Side-chain changes in a nanobody directed at a helix-turn-helix regulator

The target is a helix-turn-helix transcriptional regulator from Bacillota, or possibly one domain of it: MNTKIKEIKMYLKRLRDLREDMDLKQSEIAKILNIQQTVYSRYERGFQNIPLEHLIKLANMYNVSLDYIFGRTNNKKINQ

The starting binder is a nanobody of 121 residues: EVKLVESGGGLVQPGGSLRLSCAASGRIDPINIMGWYRQTPGKQRDLVAGITRDGGLFYGDSVKGRFTISRDNTKNTVYLQMNSLKPEDTAVYYCAARLAPSPDEPSRVYWGQGTQVTVSS

This is the structural model for those sequences.
């Protein structure tokens, strides 16, 4: 499998899993980011890349590392 | 486990104010988001306001500018200051706590029992 395709699927899957595991709607994430729900839906479906600012805000909110979101580690905790 | 106890609901006239409290107890360290939802009979719970672990605030569209969520310095209690209340704000208000996900354990959501807010002449 192409490594780039696998990385894209992992990051989208982790964003969706983090949200669903906390029982959050896409509309609620959109409010946290101060964007339209349709914009966030496009992020999760891969039709639009998430800006770094929003990704950092989500990582902080979920209390996970960016390495976890991108699939470079399976450890959710932020390295210290 | 997390236990959530709401208080502060009641009857108020349009234009009035109420302050809701939600006290969390138990294993509170992993709480990532605390917030308020409201529900009228026959409808799903709607987001009112939330506060994230890192201090981010977010609001439902219908309450933005009128309601303010805050947290005390212990982070065990959140408050909802409700100003300029309207009849459409009448609902049962529920406190929710969302715990951090982990690879080995699913995330958990805990709900309070709810407190009635009634806005009527």
């Amino acid at each position: 499998m192409n490594t780039k395709i696998k990385e894209i699927k992992m990051y989208l899957k982790r964003l969706r899993d983090l949200r669903e595991d906390m029982d959050l709607k896409q509309s609620e994430i959109a409010k946290i980011l101060n964007i339209q729900q349709t914009v966030y839906s496009r992020y999760e479906r891969g039709f639009q890349n998430i800006p770094l600012e929003h990704l950092i805000k989500l990582a902080n909110m979920y209390n996970v590392s960016l390495d976890y979101i991108f699939g470079r580690t399976n450890n959710k905790k932020i390295n210290q | 486990e997390v236990k959530l106890v709401e208080s502060g609901g009641g009857l108020v006239q349009p234009g009035g104010s109420l302050r809701l409290s939600c006290a969390a107890s138990g294993r509170i360290d992993p709480i990532n988001i605390m917030g308020w939802y409201r529900q009228t009979p026959g409808k799903q719970r709607d987001l009112v306001a939330g506060i994230t672990r890192d201090g981010g605030l977010f609001y439902g569209d219908s309450v933005k500018g009128r309601f303010t969520i805050s947290r005390d310095n212990t982070k065990n209690t959140v408050y909802l200051q409700m100003n300029s209340l309207k009849p459409e704000d009448t609902a049962v208000y529920y406190c929710a706590a969302r715990l951090a996900p982990s690879p080995d354990e699913p995330s958990r959501v805990y709900w309070g029992q709810g407190t009635q807010v009634t806005v009527s002449s």

The site takes in the target stretch from Glu20 to Ile32, which passes from one helix through a short loop into another, together with the region from Lys57 to Val64 and the loop residue Lys76. The nanobody meets it with its framework and its binding loops, CDR1, CDR2 and CDR3. Numbering is sequential along each chain and follows no antibody scheme, and residues belong to the binder unless assigned to the target. All structures and binding changes come from a computed assessment of each mutant's interface, and none is measured. Each mutant is compared with the parent, meaning the best design up to that point.

The Asn32Gly+Ile33Thr mutant is predicted to bind the target less well. In the parent's CDR1, Asn32 hydrogen bonds to the backbone of target Met61 and Tyr62, while Ile33 rests against target Leu24 and Met61. Glycine removes the amide, and threonine offers less hydrophobic surface than isoleucine. Either loss could matter, but the changes come together and the mutant cannot be placed reliably on the target.

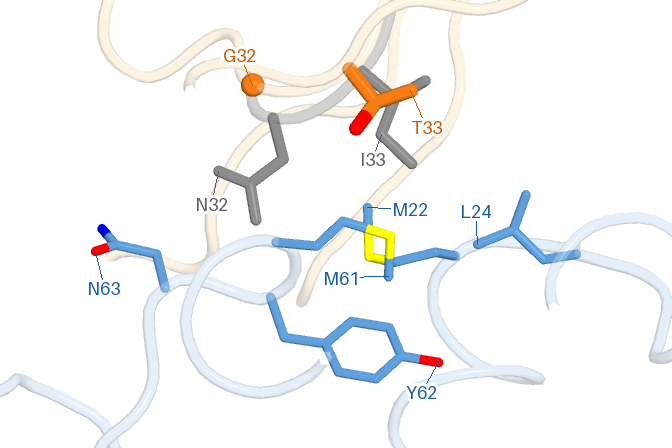
Asn32Gly+Ile33Thr is laid onto the parent's pose, with old side chains in gray, new ones in orange, and target Met22, Leu24, Met61, Tyr62 and Asn63 in blue. Dashes in these pictures mark polar contacts in a single prediction; some don't hold up in repeat predictions, and the text doesn't count them.

For Arg98Tyr, predicted binding deteriorates sharply relative to the parent. Arg98, in CDR3, hydrogen bonds to the backbone of target Met22 and Asp23 and lies against target Leu24. Arginine suits the end of a helix, where backbone carbonyls are often free to accept hydrogen bonds. A rigid tyrosine presumably cannot reproduce this arrangement, although the mutant's own pose is uncertain.

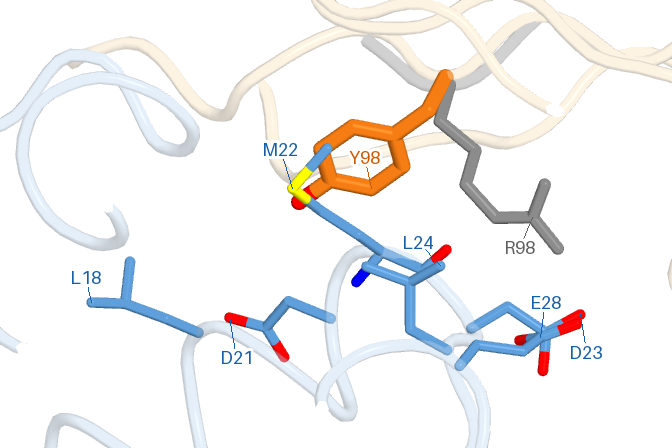
Arg98Tyr is laid onto the parent's pose, among target residues including Met22, Asp23 and Leu24.

Consider Asn32Phe+Thr52Ala, which is expected to worsen binding. Phenylalanine cannot make the side-chain hydrogen bonds that asparagine offers to the backbone of target Met61 and Tyr62. Thr52, in CDR2, only grazes target Met61, so position 32 is the more obvious suspect. With no dependable pose and neither change tested alone, this remains an inference.

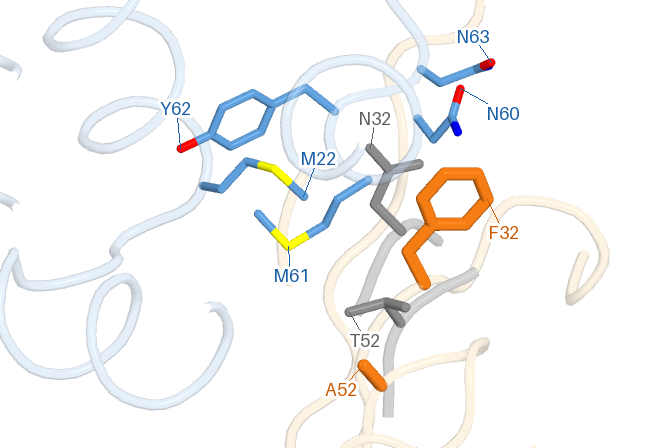
Asn32Phe+Thr52Ala is shown with target Met22 and the target stretch from Asn60 to Asn63.

Against the target, Pro103Asp makes for an essentially unchanged binder in the prediction. Neither residue at this CDR3 position holds a lasting contact, which may be why the charge is tolerated. Nearby, Ser107 loses its hydrogen bond and packing with target Asp21, while Arg108 comes to rest against that residue. The parent is retained.

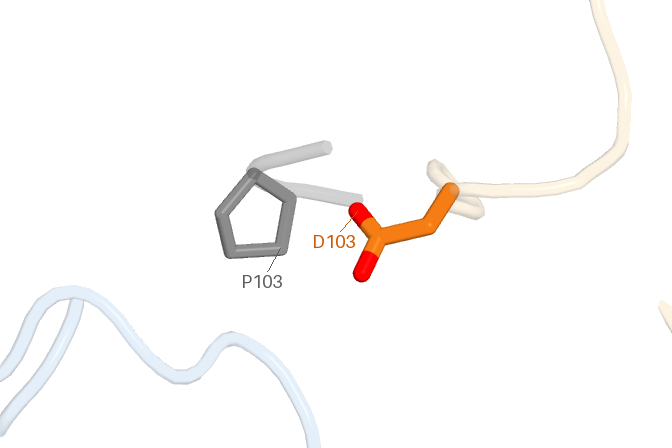
Pro103Asp is shown with the parent laid onto the new pose and no target residue close enough to draw.

The Pro101Asp mutant is computed to bind far less strongly. Pro101, also in CDR3, sits against target Leu18, Met22 and Lys76, a largely nonpolar setting despite the lysine. The mutant has no trustworthy pose, but a short, charged side chain would plausibly be costly to strip of water beside leucine and methionine.

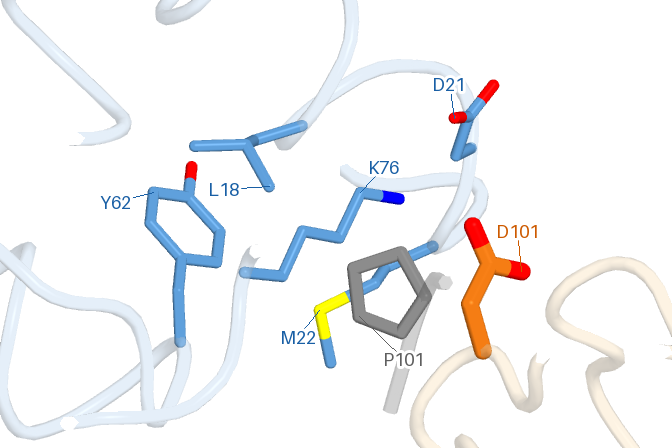
Pro101Asp is laid onto the parent's pose, near target residues including Leu18, Met22 and Lys76.

The result for Phe58Arg is that modelled binding deteriorates severely. The ring of Phe58, in CDR2, lies on target Lys31 and Ile32, where it can cover both the isoleucine and the hydrocarbon stem of the lysine. Arginine gives up that ring and would bring a positive charge close to another. Both effects may contribute, though the mutant's placement is unresolved.

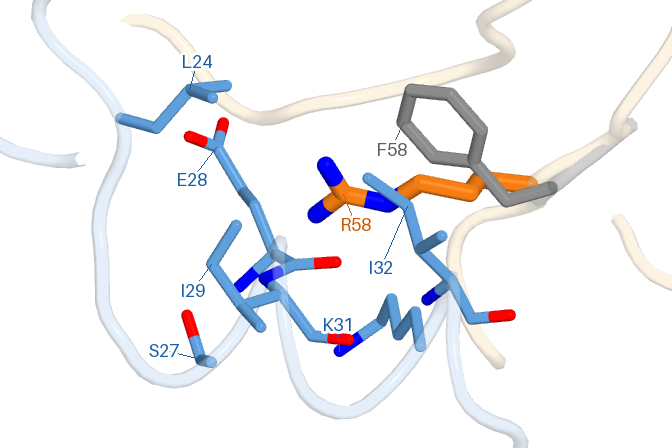
Phe58Arg is laid onto the parent's pose, facing target residues including Glu28, Lys31 and Ile32.

The Pro101Tyr mutant is predicted to bind the target better, and it becomes the parent. The proline's contacts with target Leu18, Met22 and Lys76 disappear, and the tyrosine finds no consistent partner, so the contacts do not explain the gain. Replacing proline may let CDR3 settle differently without the burden of a charge, but this is conjecture.

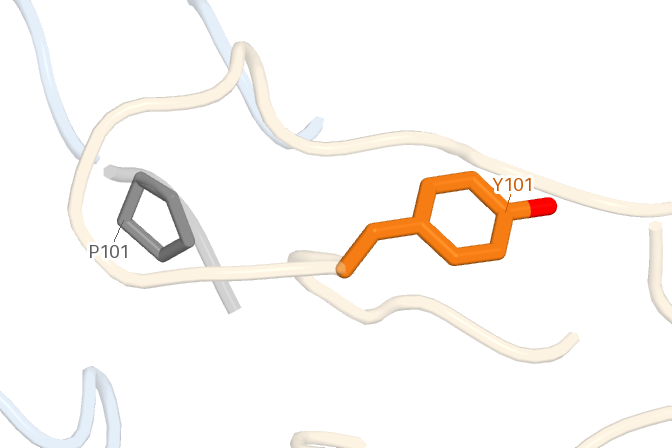
Pro101Tyr is shown with the earlier binder laid onto the new pose and no target residue within drawing range.

With Ser107Pro, predicted binding stays about level with that of the new parent. Ser107 leans on target Asp21, whereas the proline keeps no regular contact. Elsewhere, Tyr101 reaches target Lys76 and Thr52 loses its packing against target Met61. These small gains and losses may offset one another, and the change is not kept in this round.

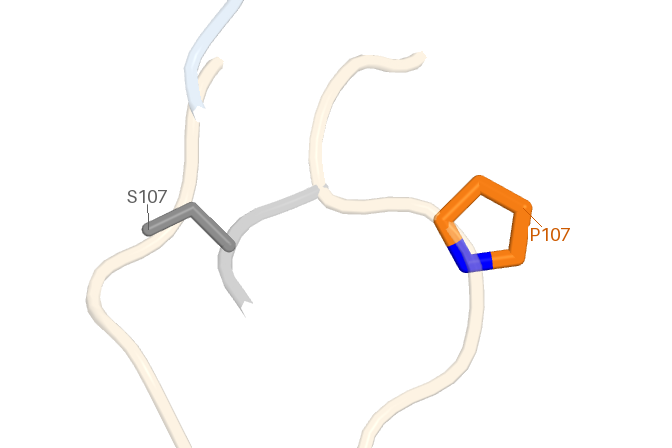
Ser107Pro is shown with the parent laid onto the new pose and no target residue near enough to appear.

Consider next Val109Leu, which weakens computed binding. Val109, in CDR3, brushes target Met22 and Asp23, and leucine keeps only the faint contact with the latter. Tyr101 gains packing against target Lys76, but framework Tyr37 no longer packs against target Glu28. The longer side chain may disturb how the binder sits, although such light local contacts explain little.

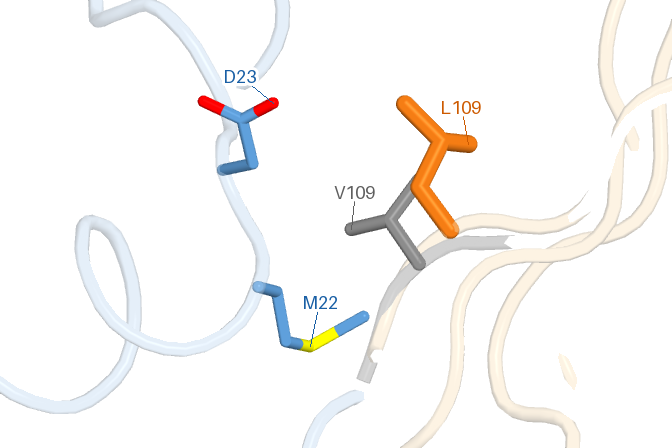
Val109Leu is shown beside target Met22 and Asp23.

Ser107Asp is expected to make for a much poorer binder. The parent's serine lies against target Asp21, so an aspartate in the same place would bring two carboxylates together. Repulsion is a reasonable reading, but it rests on the parent's geometry, since the mutant yields no reliable complex.

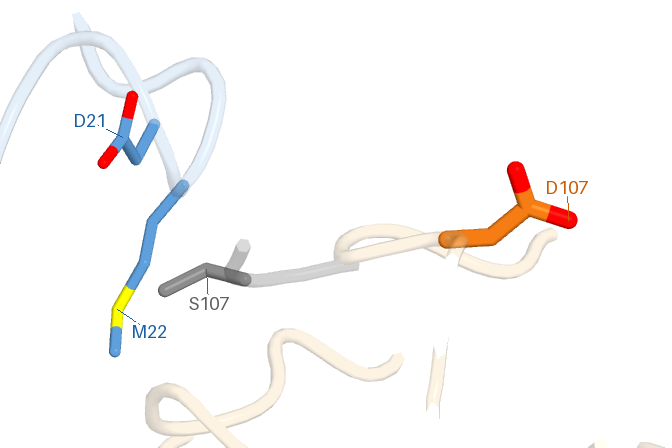
Ser107Asp is laid onto the parent's pose, beside target Asp21 and Met22.

The Phe58Val mutant is predicted to bind far less strongly, and its position on the target is uncertain. Valine is hydrophobic but probably too short to span target Lys31 and Ile32 as phenylalanine does. Taken with Phe58Arg, this suggests that neither length nor hydrophobicity suffices alone, and that the broad nonpolar face of the ring is what suits this helix.

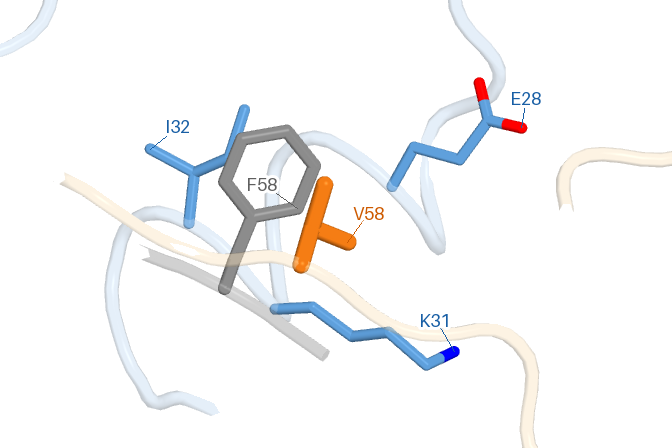
Phe58Val is shown with target Glu28, Lys31 and Ile32.

The outcome for Gly56Thr+Tyr101Phe is that modelled binding improves, and both changes are carried forward. Gly56, in CDR2, scarcely reaches target Lys57, whereas threonine packs against target Ile32 and Lys57 and hydrogen bonds to the lysine. Its methyl and hydroxyl groups match this mixed surface. Phe101 rests on target Lys76, where the parent's tyrosine has no stable contact. Both positions gain contacts, so the credit cannot be given to either alone.

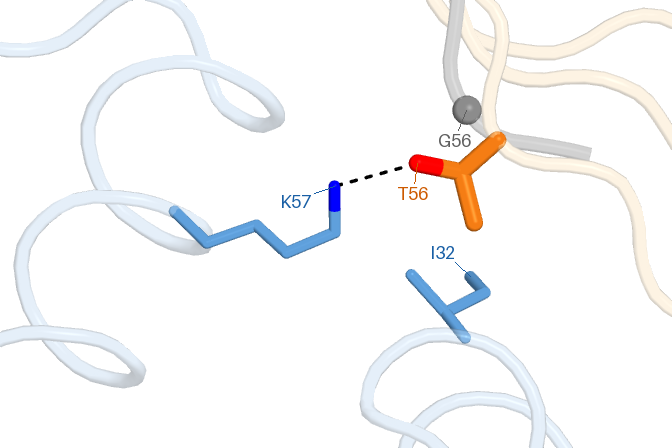
Gly56Thr is shown with target Ile32 and Lys57.

Made on this parent, the Ser107Pro mutant is predicted to bind better, and it becomes the parent in turn. The serine's packing against target Asp21 and Met22 gives way to proline packing against target Asp23, while Pro103 loses contact with target Lys77. Proline may steady a useful shape of CDR3. The same change is neutral before Gly56Thr+Tyr101Phe, so its value appears to depend on the surrounding sequence.

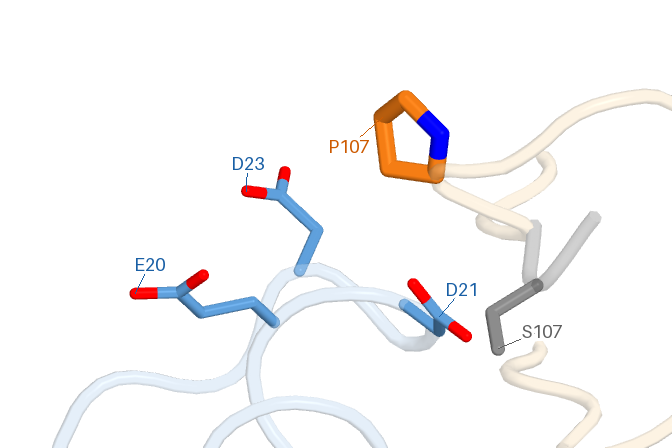
Ser107Pro is shown near target Glu20, Asp21 and Asp23, with the earlier binder laid onto the new pose.

For Pro106His, computed binding remains much as in the parent. Pro106 lies against target Asp21, and histidine has no persistent contact, but Arg108 gains packing against the same aspartate. This exchange within CDR3 may make up for the loss. The parent keeps its proline.

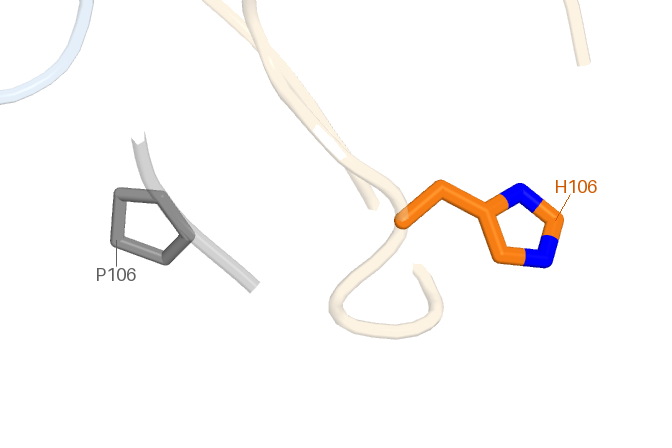
Pro106His is shown with the parent laid onto the new pose and no target residue close enough to include.

Consider Arg53Lys+Phe101Glu, which is expected to worsen binding greatly. The pose shifts, and lysine does not keep the contact that Arg53, in CDR2, makes with target Asn63. Position 101 trades its packing against target Val64 and Lys76 for a hydrogen bond from its backbone to target Asn63. Ala100 gains a similar bond and Leu47 meets target Glu28, but Ile33 parts from target Leu24 and Thr52 from target Ile32. The new contacts apparently do not repay the lost nonpolar ones. The result echoes Pro101Asp, although the glutamate is not tested alone.

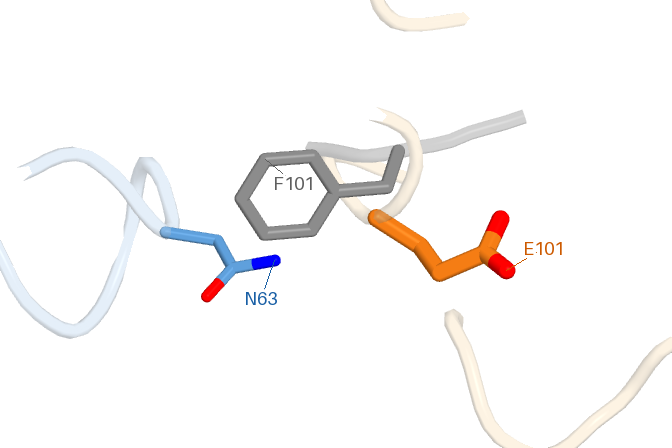
Phe101Glu is shown near target Asn63, with the parent laid onto the new pose.

Against the target, Arg98Val+Pro107His makes for a far weaker predicted binder, with no convincing pose. Valine cannot replace the hydrogen bonds from Arg98 to the backbone of target Met22 and Asp23, and it has less reach toward target Met22 and Leu24, on which the arginine lies. Histidine meanwhile replaces the proline that meets target Asp23. Arg98Tyr suggests that losing the arginine could suffice, but both changes may contribute.

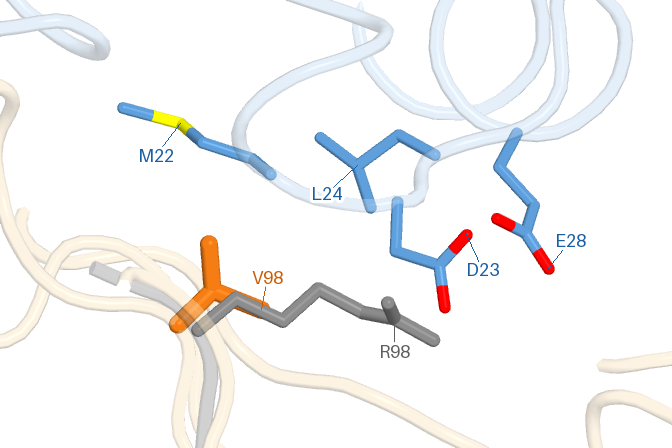
Arg98Val is shown with target Met22, Asp23, Leu24 and Glu28.

The Arg53Phe+Ala100Ile mutant is computed to bind less strongly. Phenylalanine loses the arginine's contact with target Asn63, while isoleucine packs against target Met22 as alanine already does. Pro103 gains contact with target Asn75 and Pro107 with target Met22, but Phe101 leaves target Lys76. Extra bulk at position 100 may rearrange CDR3, or the loss of Arg53 may matter, and this mutant cannot distinguish the two.

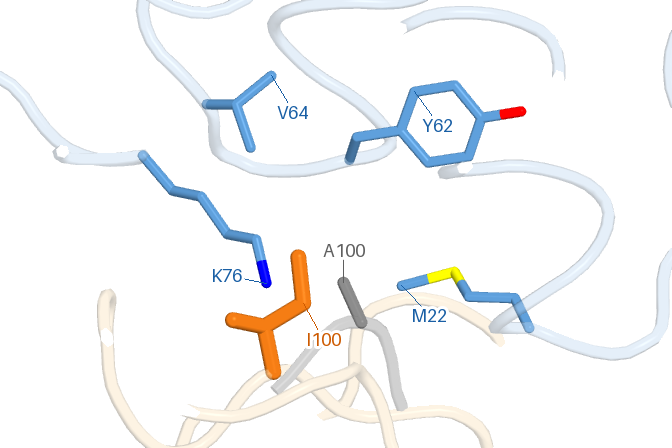
Ala100Ile is shown with target Met22, Tyr62, Val64 and Lys76.

The best design overall carries Gly56Thr+Pro101Phe+Ser107Pro relative to the start. It is predicted to bind far better than the starting nanobody, and its interface is modelled with confidence. Its sequence is: EVKLVESGGGLVQPGGSLRLSCAASGRIDPINIMGWYRQTPGKQRDLVAGITRDGTLFYGDSVKGRFTISRDNTKNTVYLQMNSLKPEDTAVYYCAARLAFSPDEPPRVYWGQGTQVTVSS

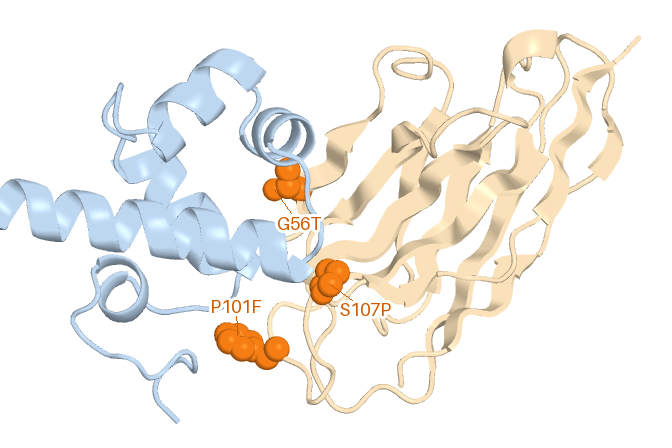
The whole final complex is shown with the target in pale blue, the binder in pale orange, and the side chains that differ from the start as orange spheres.

The predictions favor a binder that combines hydrogen bonds to the target's backbone with cover for the nonpolar surface nearby. The clearest preferences are for arginine at position 98, bonding to the backbone of target Met22 and Asp23, and phenylalanine at position 58, lying across target Lys31 and Ile32. Paired changes also support keeping the amide of Asn32 at the backbone of target Met61 and Tyr62, and the hydrophobic Ile33 against target Met22, Leu24 and Met61. In the final model, Asp54, Asp61 and Arg108 form salt bridges with target Lys57, Lys31 and Asp21 respectively, and Tyr37 hydrogen bonds to target Glu28, though none of these binder positions is varied.

Around this core, the predictions favor an uncharged aromatic residue at position 101, threonine at 56 in combination with Phe101, and proline at 107 once that pair is present. Positions 103 and 106 tolerate the changes tried. The predictions weigh against acidic side chains at 101 or 107, a longer side chain such as leucine at 109, and, less certainly, removing Arg53 or enlarging Ala100. They consistently penalize the loss of Arg98 or Phe58, which should be preserved while the positions around them are varied.